# Mutating a minibinder against a GreA/GreB domain protein

The target is a transcription elongation factor GreA/GreB C-terminal domain-containing protein from Rhizobiaceae.

Target sequence: MSRAFTKEIDDAPPPPVPERPVSAARNLVTPNGARQIEQMVAALMQQTAATSDSEVLAALKRDLRYWEARRSTMEIVEPSAAPVAAKFGTQVSIRRGGMVRDIRIVGEDEADPATGAIAWTSPLARALEDAAPGDTIEFEVAGREEDITVLSVTAFA

Starting minibinder, 91 residues: MSRSGLLSGEERIRRERERELKQEIRKALSFIARVAQELPNSEEIFRRGEEIRERLRDGVDLREIVRAVEELEELLRERIEEAAKERRELQ

Co-folded model of the target and the binder:
Amino acid sequence: MSRAFTKEIDDAPPPPVPERPVSAARNLVTPNGARQIEQMVAALMQQTAATSDSEVLAALKRDLRYWEARRSTMEIVEPSAAPVAAKFGTQVSIRRGGMVRDIRIVGEDEADPATGAIAWTSPLARALEDAAPGDTIEFEVAGREEDITVLSVTAFA
Amino acid sequence: MSRSGLLSGEERIRRERERELKQEIRKALSFIARVAQELPNSEEIFRRGEEIRERLRDGVDLREIVRAVEELEELLRERIEEAAKERRELQ
Repeated sequence: MSRAFTKEIDDAPPPPVPERPVSAARNLVTPNGARQIEQMVAALMQQTAATSDSEVLAALKRDLRYWEARRSTMEIVEPSAAPVAAKFGTQVSIRRGGMVRDIRIVGEDEADPATGAIAWTSPLARALEDAAPGDTIEFEVAGREEDITVLSVTAFA
Repeated sequence: MSRSGLLSGEERIRRERERELKQEIRKALSFIARVAQELPNSEEIFRRGEEIRERLRDGVDLREIVRAVEELEELLRERIEEAAKERRELQ
């Protein structure tokens, strides 16, 4: 696009709010994550219909566009009842830095580090992929390797 | 390969390639196990897959492990063909 042509005085109004970026990765979601996305879209549609303030409405519509895009691209991954290795939709107990932690490998919109939910696209989830109980993986952080031991892999609900 | 502090650039590259190969081996084993779950007479496949994971954890030469995975993939292919043949005969 020619920048010179866009620097002239333009009759089109400027965008009122910045768009939320949509991840280019596949949109894998758990069944619960799919329900959360549907609930978010429904809630935003209701709020949009109930709001007359133009600034609030613009923000709600931007958020609605984000969540509608997520809904349109979501790929629901049913959890395995008997997983053999860490993958999307599993709970993984790991030993890291002398501590045992339970993590869940979930979709990007489902991630919440405070509750142990990590995105399947995160470096840690990618390093753990296909590791089975007893495996030790080498994970690099800031130029140093640390060992992470997988203790168990289970279904979660 | 002793180093103090941070790893050298060449050592980091070599270790990264080794980690990648181990990840590929684990991925192959996971795929084999997933397919074998759907097959009859797959007990040997699970046993050998676990033996390979143990050898990987014990630091056995990765070339040896890759050959073992390839042999297990051949066994898997044989079991898939046997299952497909049996299914055709029942129909």

All structures and binding outcomes here are computational predictions, and none has been measured.

## Round 1: R34Y

Problem: Is R34Y, in the binder's first helix, worth adopting for the sake of binding?

Solution: No, predicted binding declines sharply. The binder's R34 has no stable contact with the target, yet with tyrosine in its place the binder cannot be positioned reliably. The contacts do not explain the loss. The starting design remains the baseline, the best design so far.

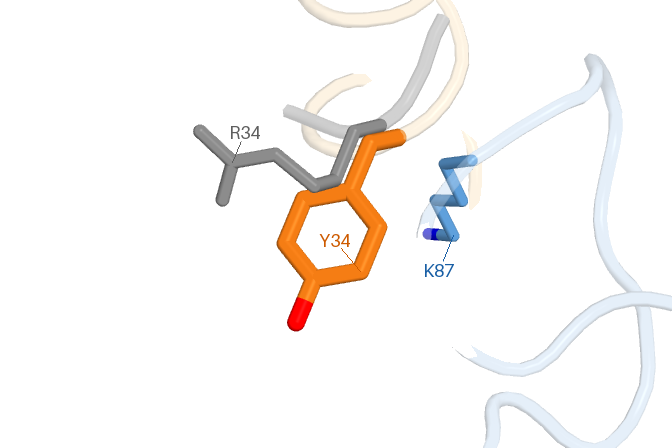
R34Y near the target's K87, with the variant overlaid on the earlier pose, the old side chain in gray, the new one in orange and the target residue in blue. Here and below, any dashes link polar atoms that lie close in one sampled model; a bond that most other predictions lack is treated as absent in the text.

## Round 2: R12Y and R53E

Problem: Is the binder improved by R12Y in helix 1 together with R53E in helix 2?

Solution: It appears not, as modelled binding gets much worse. The binder's R12 makes no lasting contact, but its R53 forms a salt bridge with the target's D135, rests against A132 and hydrogen bonds to the backbone of D130. The variant has no convincing bound arrangement. A glutamate facing an aspartate probably turns attraction into repulsion, although R12Y could share the blame. Neither mutation is kept.

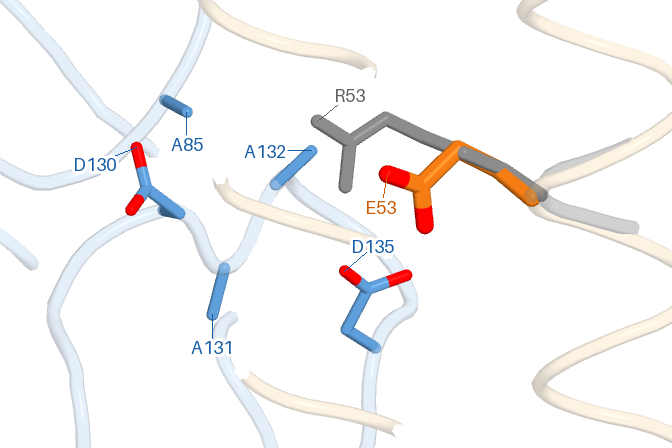
R53E, overlaid on the earlier pose, beside the target's D130, A132 and D135.

## Round 3: R26M

Problem: Does R26M, in helix 1, weaken or strengthen the binder's grip?

Solution: It greatly weakens the predicted grip. The binder's R26 lies against the target's D130 and A131, pairs with the charge of D135 and hydrogen bonds to the backbone of T136. Methionine offers a flexible chain for packing but can make neither polar interaction, which may be why the variant finds no clear place on the target. R26 stays.

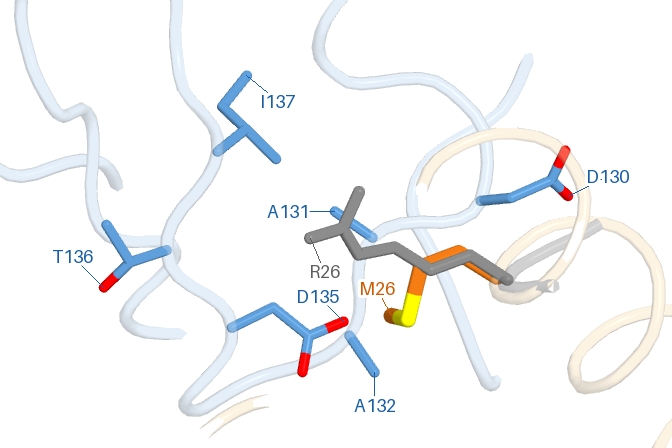
R26M, superimposed on the earlier pose, among the target's D130, A131, D135 and T136.

## Round 4: R19H

Problem: Does R19H, also in helix 1, do anything to binding?

Solution: Yes, it weakens computed binding severely. The binder's R19 leans on the target's E138 and forms salt bridges with E140 and E145. With histidine, the binder's placement becomes uncertain. Histidine is shorter and mostly uncharged at neutral pH, so it likely lacks both the reach and the charge for this glutamate cluster. The baseline is unchanged.

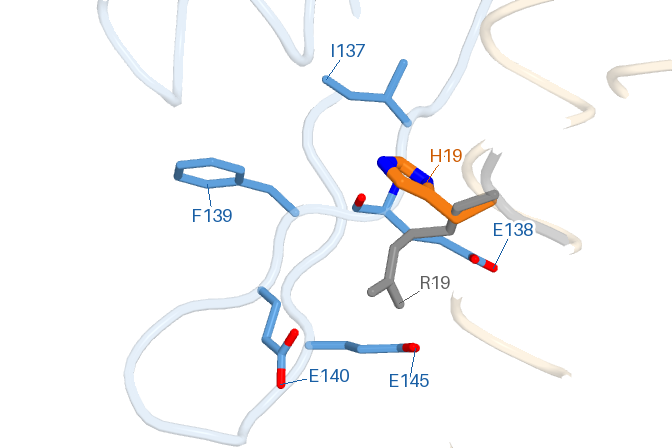
R19H, overlaid on the earlier pose, with the target's E138, E140 and E145.

## Round 5: S4G and S30A

Problem: Does a binder carrying S4G in a loop and S30A in helix 1 at least match the baseline?

Solution: Yes, it is predicted to surpass it. The binder's S4 has no regular contact, while G4 just grazes the target's R144. The binder's S30 both packs against and hydrogen bonds to the target's D130, and A30 keeps only the packing.

That hydrogen bond therefore seems dispensable. Alanine favors a helix more than serine does and may steady the binding face, but the effects of the two mutations cannot be separated. Both enter the baseline.

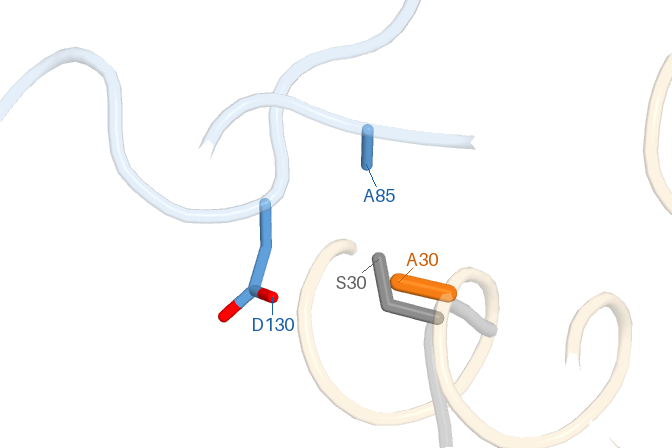
S30A next to the target's A85 and D130.

## Round 6: R55M

Problem: How does predicted affinity respond to R55M, in helix 2?

Solution: Predicted affinity rises. Neither arginine nor methionine at this binder position touches the target consistently, so the contacts offer no explanation. The effect may arise within the binder itself. R55M is carried forward.

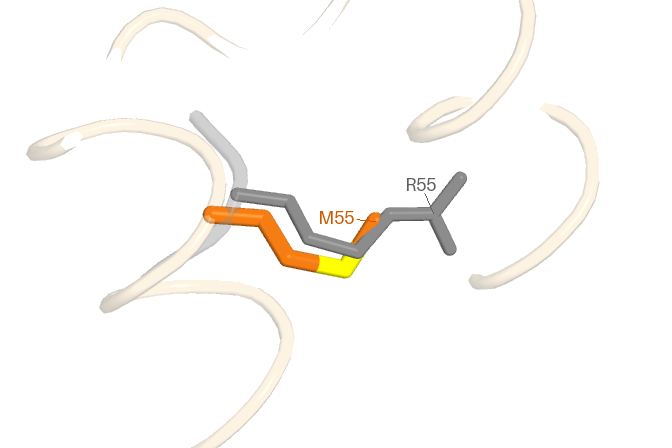
R55M, with no target residue close enough to draw.

## Round 7: K27Y

Problem: If K27Y is made in helix 1, is it worth keeping?

Solution: No, expected binding drops steeply. The binder's K27 sits against the target's D130, and the tyrosine variant yields no trustworthy complex. Although the lysine forms no salt bridge, a flexible, positive side chain plausibly suits this acidic loop better than a bulky ring. K27 is retained.

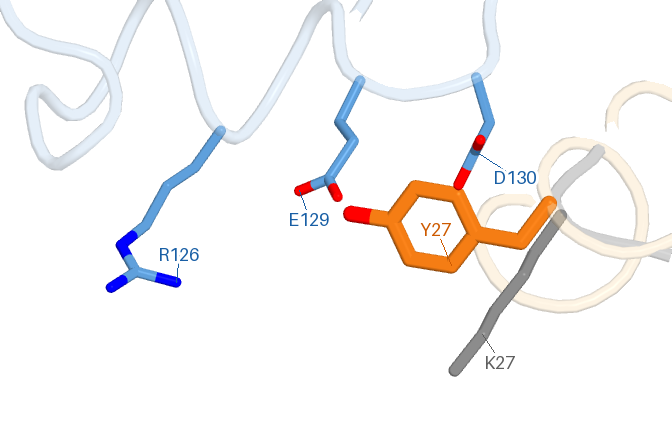
K27Y, placed on the earlier pose, near the target's R126, E129 and D130.

## Round 8: Q23Y and R53W

Problem: Do Q23Y in helix 1 and R53W in helix 2 improve the binder?

Solution: Apparently not, since predicted binding is far worse. In the baseline, the binder's Q23 hydrogen bonds to the backbone of the target's R126. The binder's R53 packs against the target's A132 and D135 and makes a salt bridge with the latter.

With two aromatic replacements, no dependable binding position emerges. Tryptophan cannot supply the salt bridge, and tyrosine may not fit the geometry of the backbone bond. Either or both could be responsible, and both are dropped.

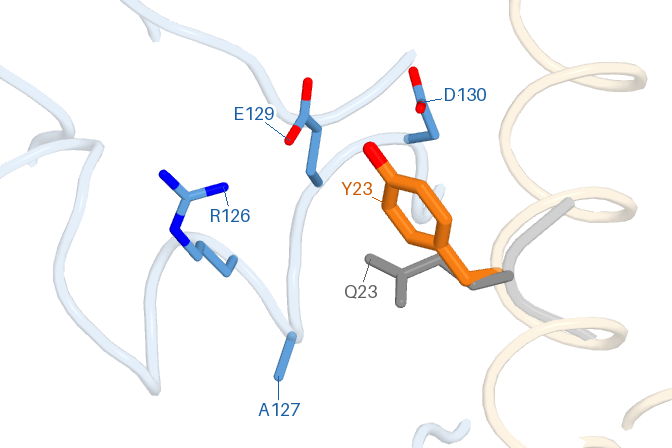
Q23Y, overlaid on the earlier pose, with the target's R126, A127, E129 and D130.

## Round 9: R15E

Problem: Does R15E, in helix 1, loosen or tighten the binder's hold?

Solution: It loosens the modelled hold by a wide margin. The binder's R15 forms a salt bridge with the target's E145, and after the charge reversal it is unclear where the binder sits. The likely cause is that two glutamates now repel where opposite charges attracted. The baseline keeps R15.

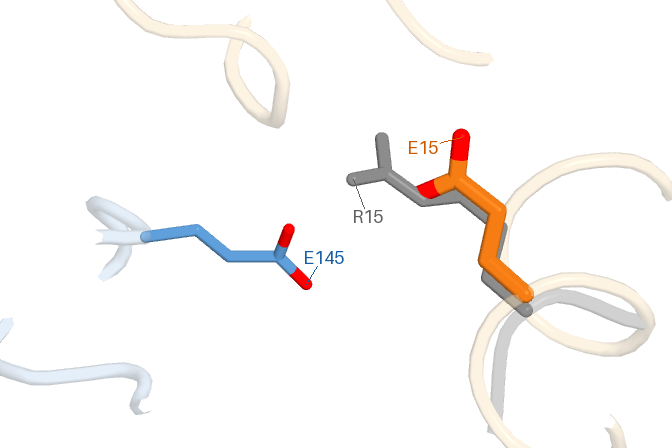
R15E and the target's E145.

## Round 10: A30G

Problem: Does A30G, in helix 1, have any effect on binding?

Solution: Yes, predicted binding becomes much weaker. The binder's A30 rests on the target's D130, whereas the glycine variant has no well-defined bound position. Glycine removes the methyl group and makes a helix more flexible. Serine and alanine both pack here, which suggests that the site needs at least a small side chain, a firm helix, or both. A30 stays.

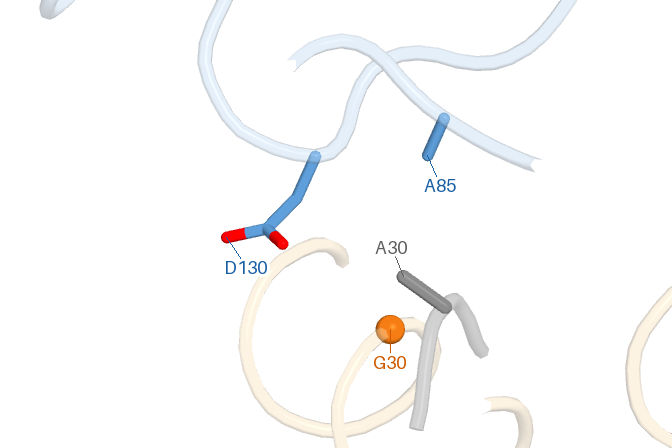
A30G beside the target's A85 and D130.

## Round 11: E16R and D61E

Problem: Does the variant with E16R in helix 1 and D61E in a loop clear the bar set by the baseline?

Solution: Yes, and its computed binding is better. Neither binder position holds a contact with the target before or after. E16R adds positive charge to a helix that faces an acidic surface, so longer-range attraction is one possibility, while D61E only lengthens an acidic side chain. Neither is tested alone, and both join the baseline.

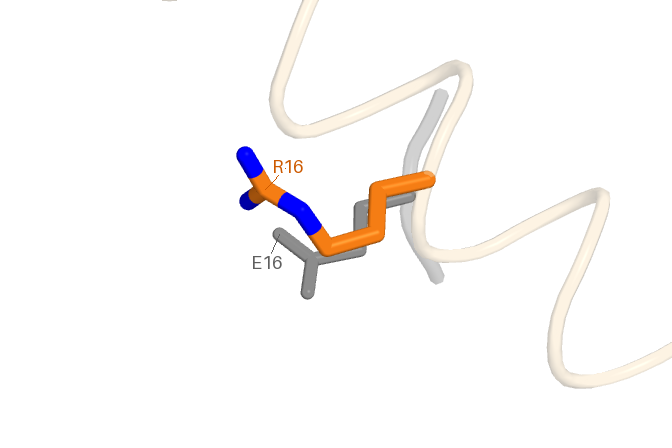
E16R, with no target residue near enough to show.

## Round 12: R34Y and V66I

Problem: What happens to predicted affinity with R34Y in helix 1 and V66I in helix 3?

Solution: Predicted affinity falls a long way. In this baseline the binder's R34 lies near the target's K87, another positive charge, and the binder's V66 has no persistent target contact. Removing a like-charge pairing ought to help, yet the variant cannot be placed with any certainty. The contacts leave this unexplained, and both mutations are set aside.

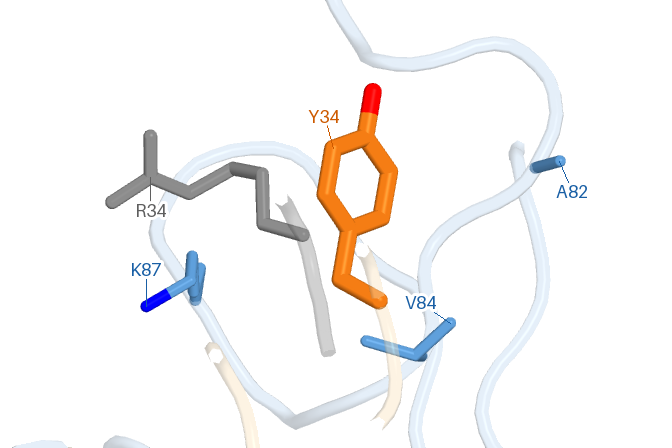
R34Y with the target's A82, V84 and K87.

## Round 13: R34Y

Problem: Is R34Y worth adopting on its own in the current baseline?

Solution: No, modelled binding declines heavily. The binder's R34 is close to the target's K87, but Y34 finds no stable partner, and the binder takes up a different pose. V66I is thus not needed for a loss like that of round 12, though why tyrosine shifts the binder is unclear. The baseline stands.

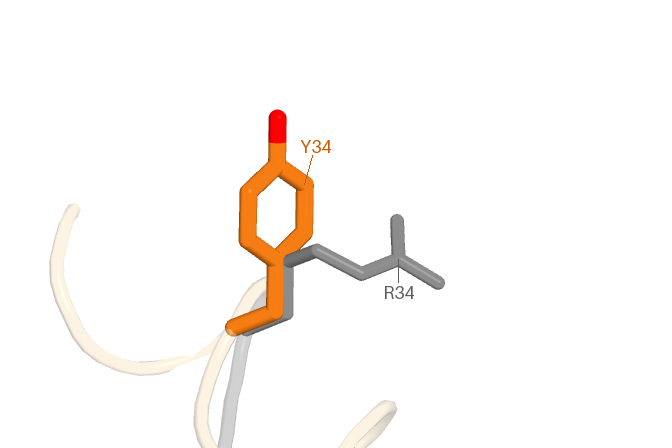
R34Y, with the old binder overlaid on the variant's pose and no target residue close enough to draw.

## Round 14: E50I

Problem: Is the binder improved by E50I, in helix 2?

Solution: It appears so, as predicted binding strengthens. Neither E50 nor I50 of the binder engages the target steadily, but contacts appear elsewhere. The binder's R26 now packs against the target's I137, and the binder's R53 regains its hydrogen bond to the backbone of the target's D130.

Position 50 is about one helical turn from R53, so removing its negative charge may leave that arginine freer to face the target. E50I goes into the baseline.

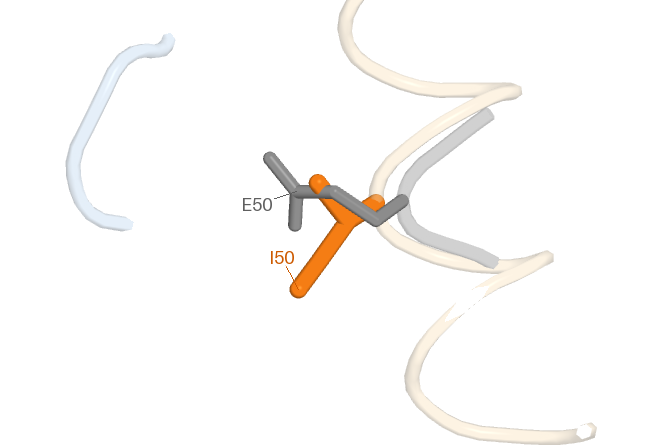
E50I, with no target residue within drawing distance.

## Round 15: R34Y

Problem: With I50 in the binder, does R34Y weaken or strengthen its grip?

Solution: Neither, as the predicted grip is essentially unchanged. The binder's R34 only brushes the target's V84, K87 and D130. Y34 settles against the target's P83, V84, A85 and K87 and hydrogen bonds to the backbones of V84 and A85. These extra contacts bring no net gain, so R34 stays.

Only E50I separates this variant from that of round 13. It may secure the pose enough for the binder to tolerate tyrosine.

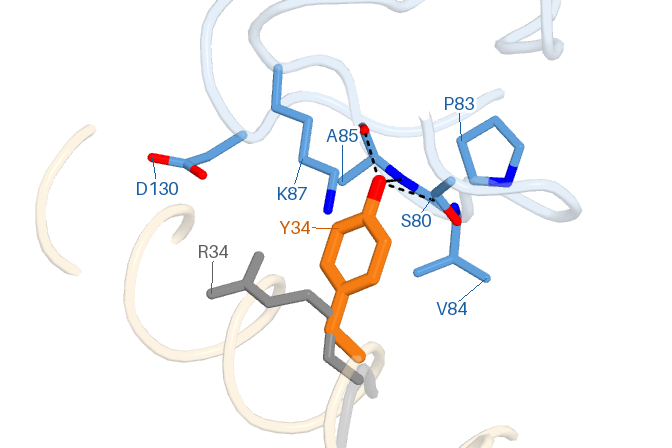
R34Y among the target's P83, V84, A85 and K87.

## Round 16: F31Y and R34Y

Problem: Does pairing F31Y with R34Y in helix 1 change binding at all?

Solution: Not really, the pair is predicted to be neutral. The binder's Y34 makes the same contacts as in round 15. Its position 31 has no consistent target contact with either ring, so the added hydroxyl seems to offer the interface little. Neither mutation is kept.

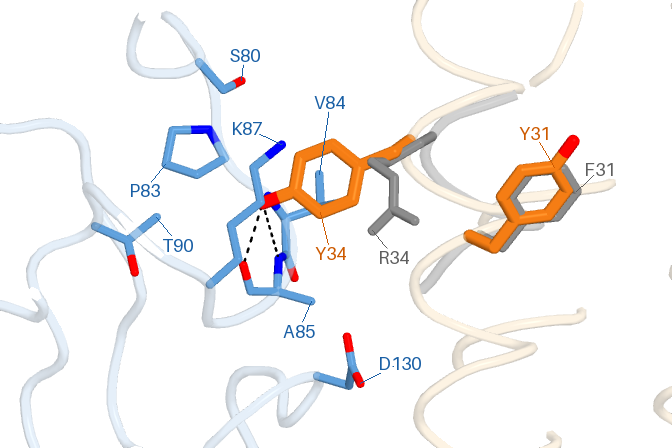
F31Y and R34Y, with target residues including P83, V84, A85 and K87.

## The final design

The best design is the baseline from round 14, which carries S4G, E16R, S30A, E50I, R55M and D61E. Its interface is modelled with confidence, and it is predicted to bind far better than the starting design.

Final sequence: MSRGGLLSGEERIRRRRERELKQEIRKALAFIARVAQELPNSEEIFRRGIEIREMLRDGVELREIVRAVEELEELLRERIEEAAKERRELQ

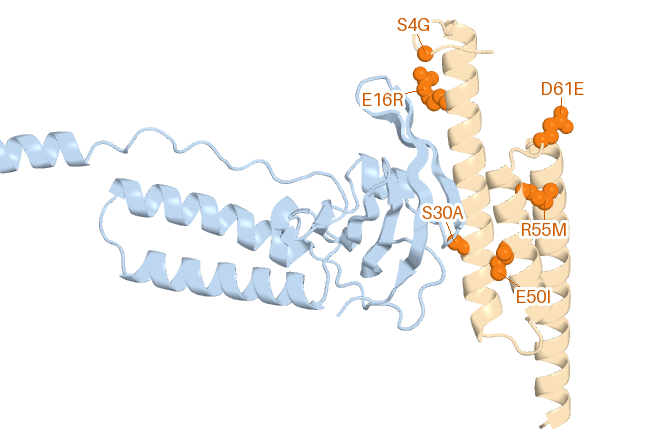
The whole final complex, with the target in pale blue, the binder in pale orange and the side chains that differ from the start as orange spheres.

## What this target wants from a binder

The predictions favor long, positive side chains facing the target's acidic strands. The binder's R15, R19 and K22 meet the target's cluster of E138, E140 and E145, while the binder's R26 and R53 share the target's D135 and bond to nearby backbone. Single mutations support arginine at binder positions 15, 19 and 26. The case for R53 rests on its contacts and on paired mutations, and K22 is untested.

Around the target's D130, the models favor lysine at binder position 27 and a small side chain such as alanine at 30. The binder's Q23 and Q37 supply hydrogen bonds to the target's backbone at R126 and A82, and the binder's A33 packs against the target's V84.

The predictions argue against reversing or removing the charges of the salt-bridging arginines, against glycine at binder position 30, and against tyrosine at 27. Aromatic residues at 23 and 53 fare badly as a pair. Tyrosine at 34 ranges from very costly to neutral, depending on the rest of the binder.

Finally, the predictions favor keeping the charged contacts intact and varying the positions around them. R55M, E50I and the combination of E16R and D61E all improve computed binding without a lasting target contact of their own.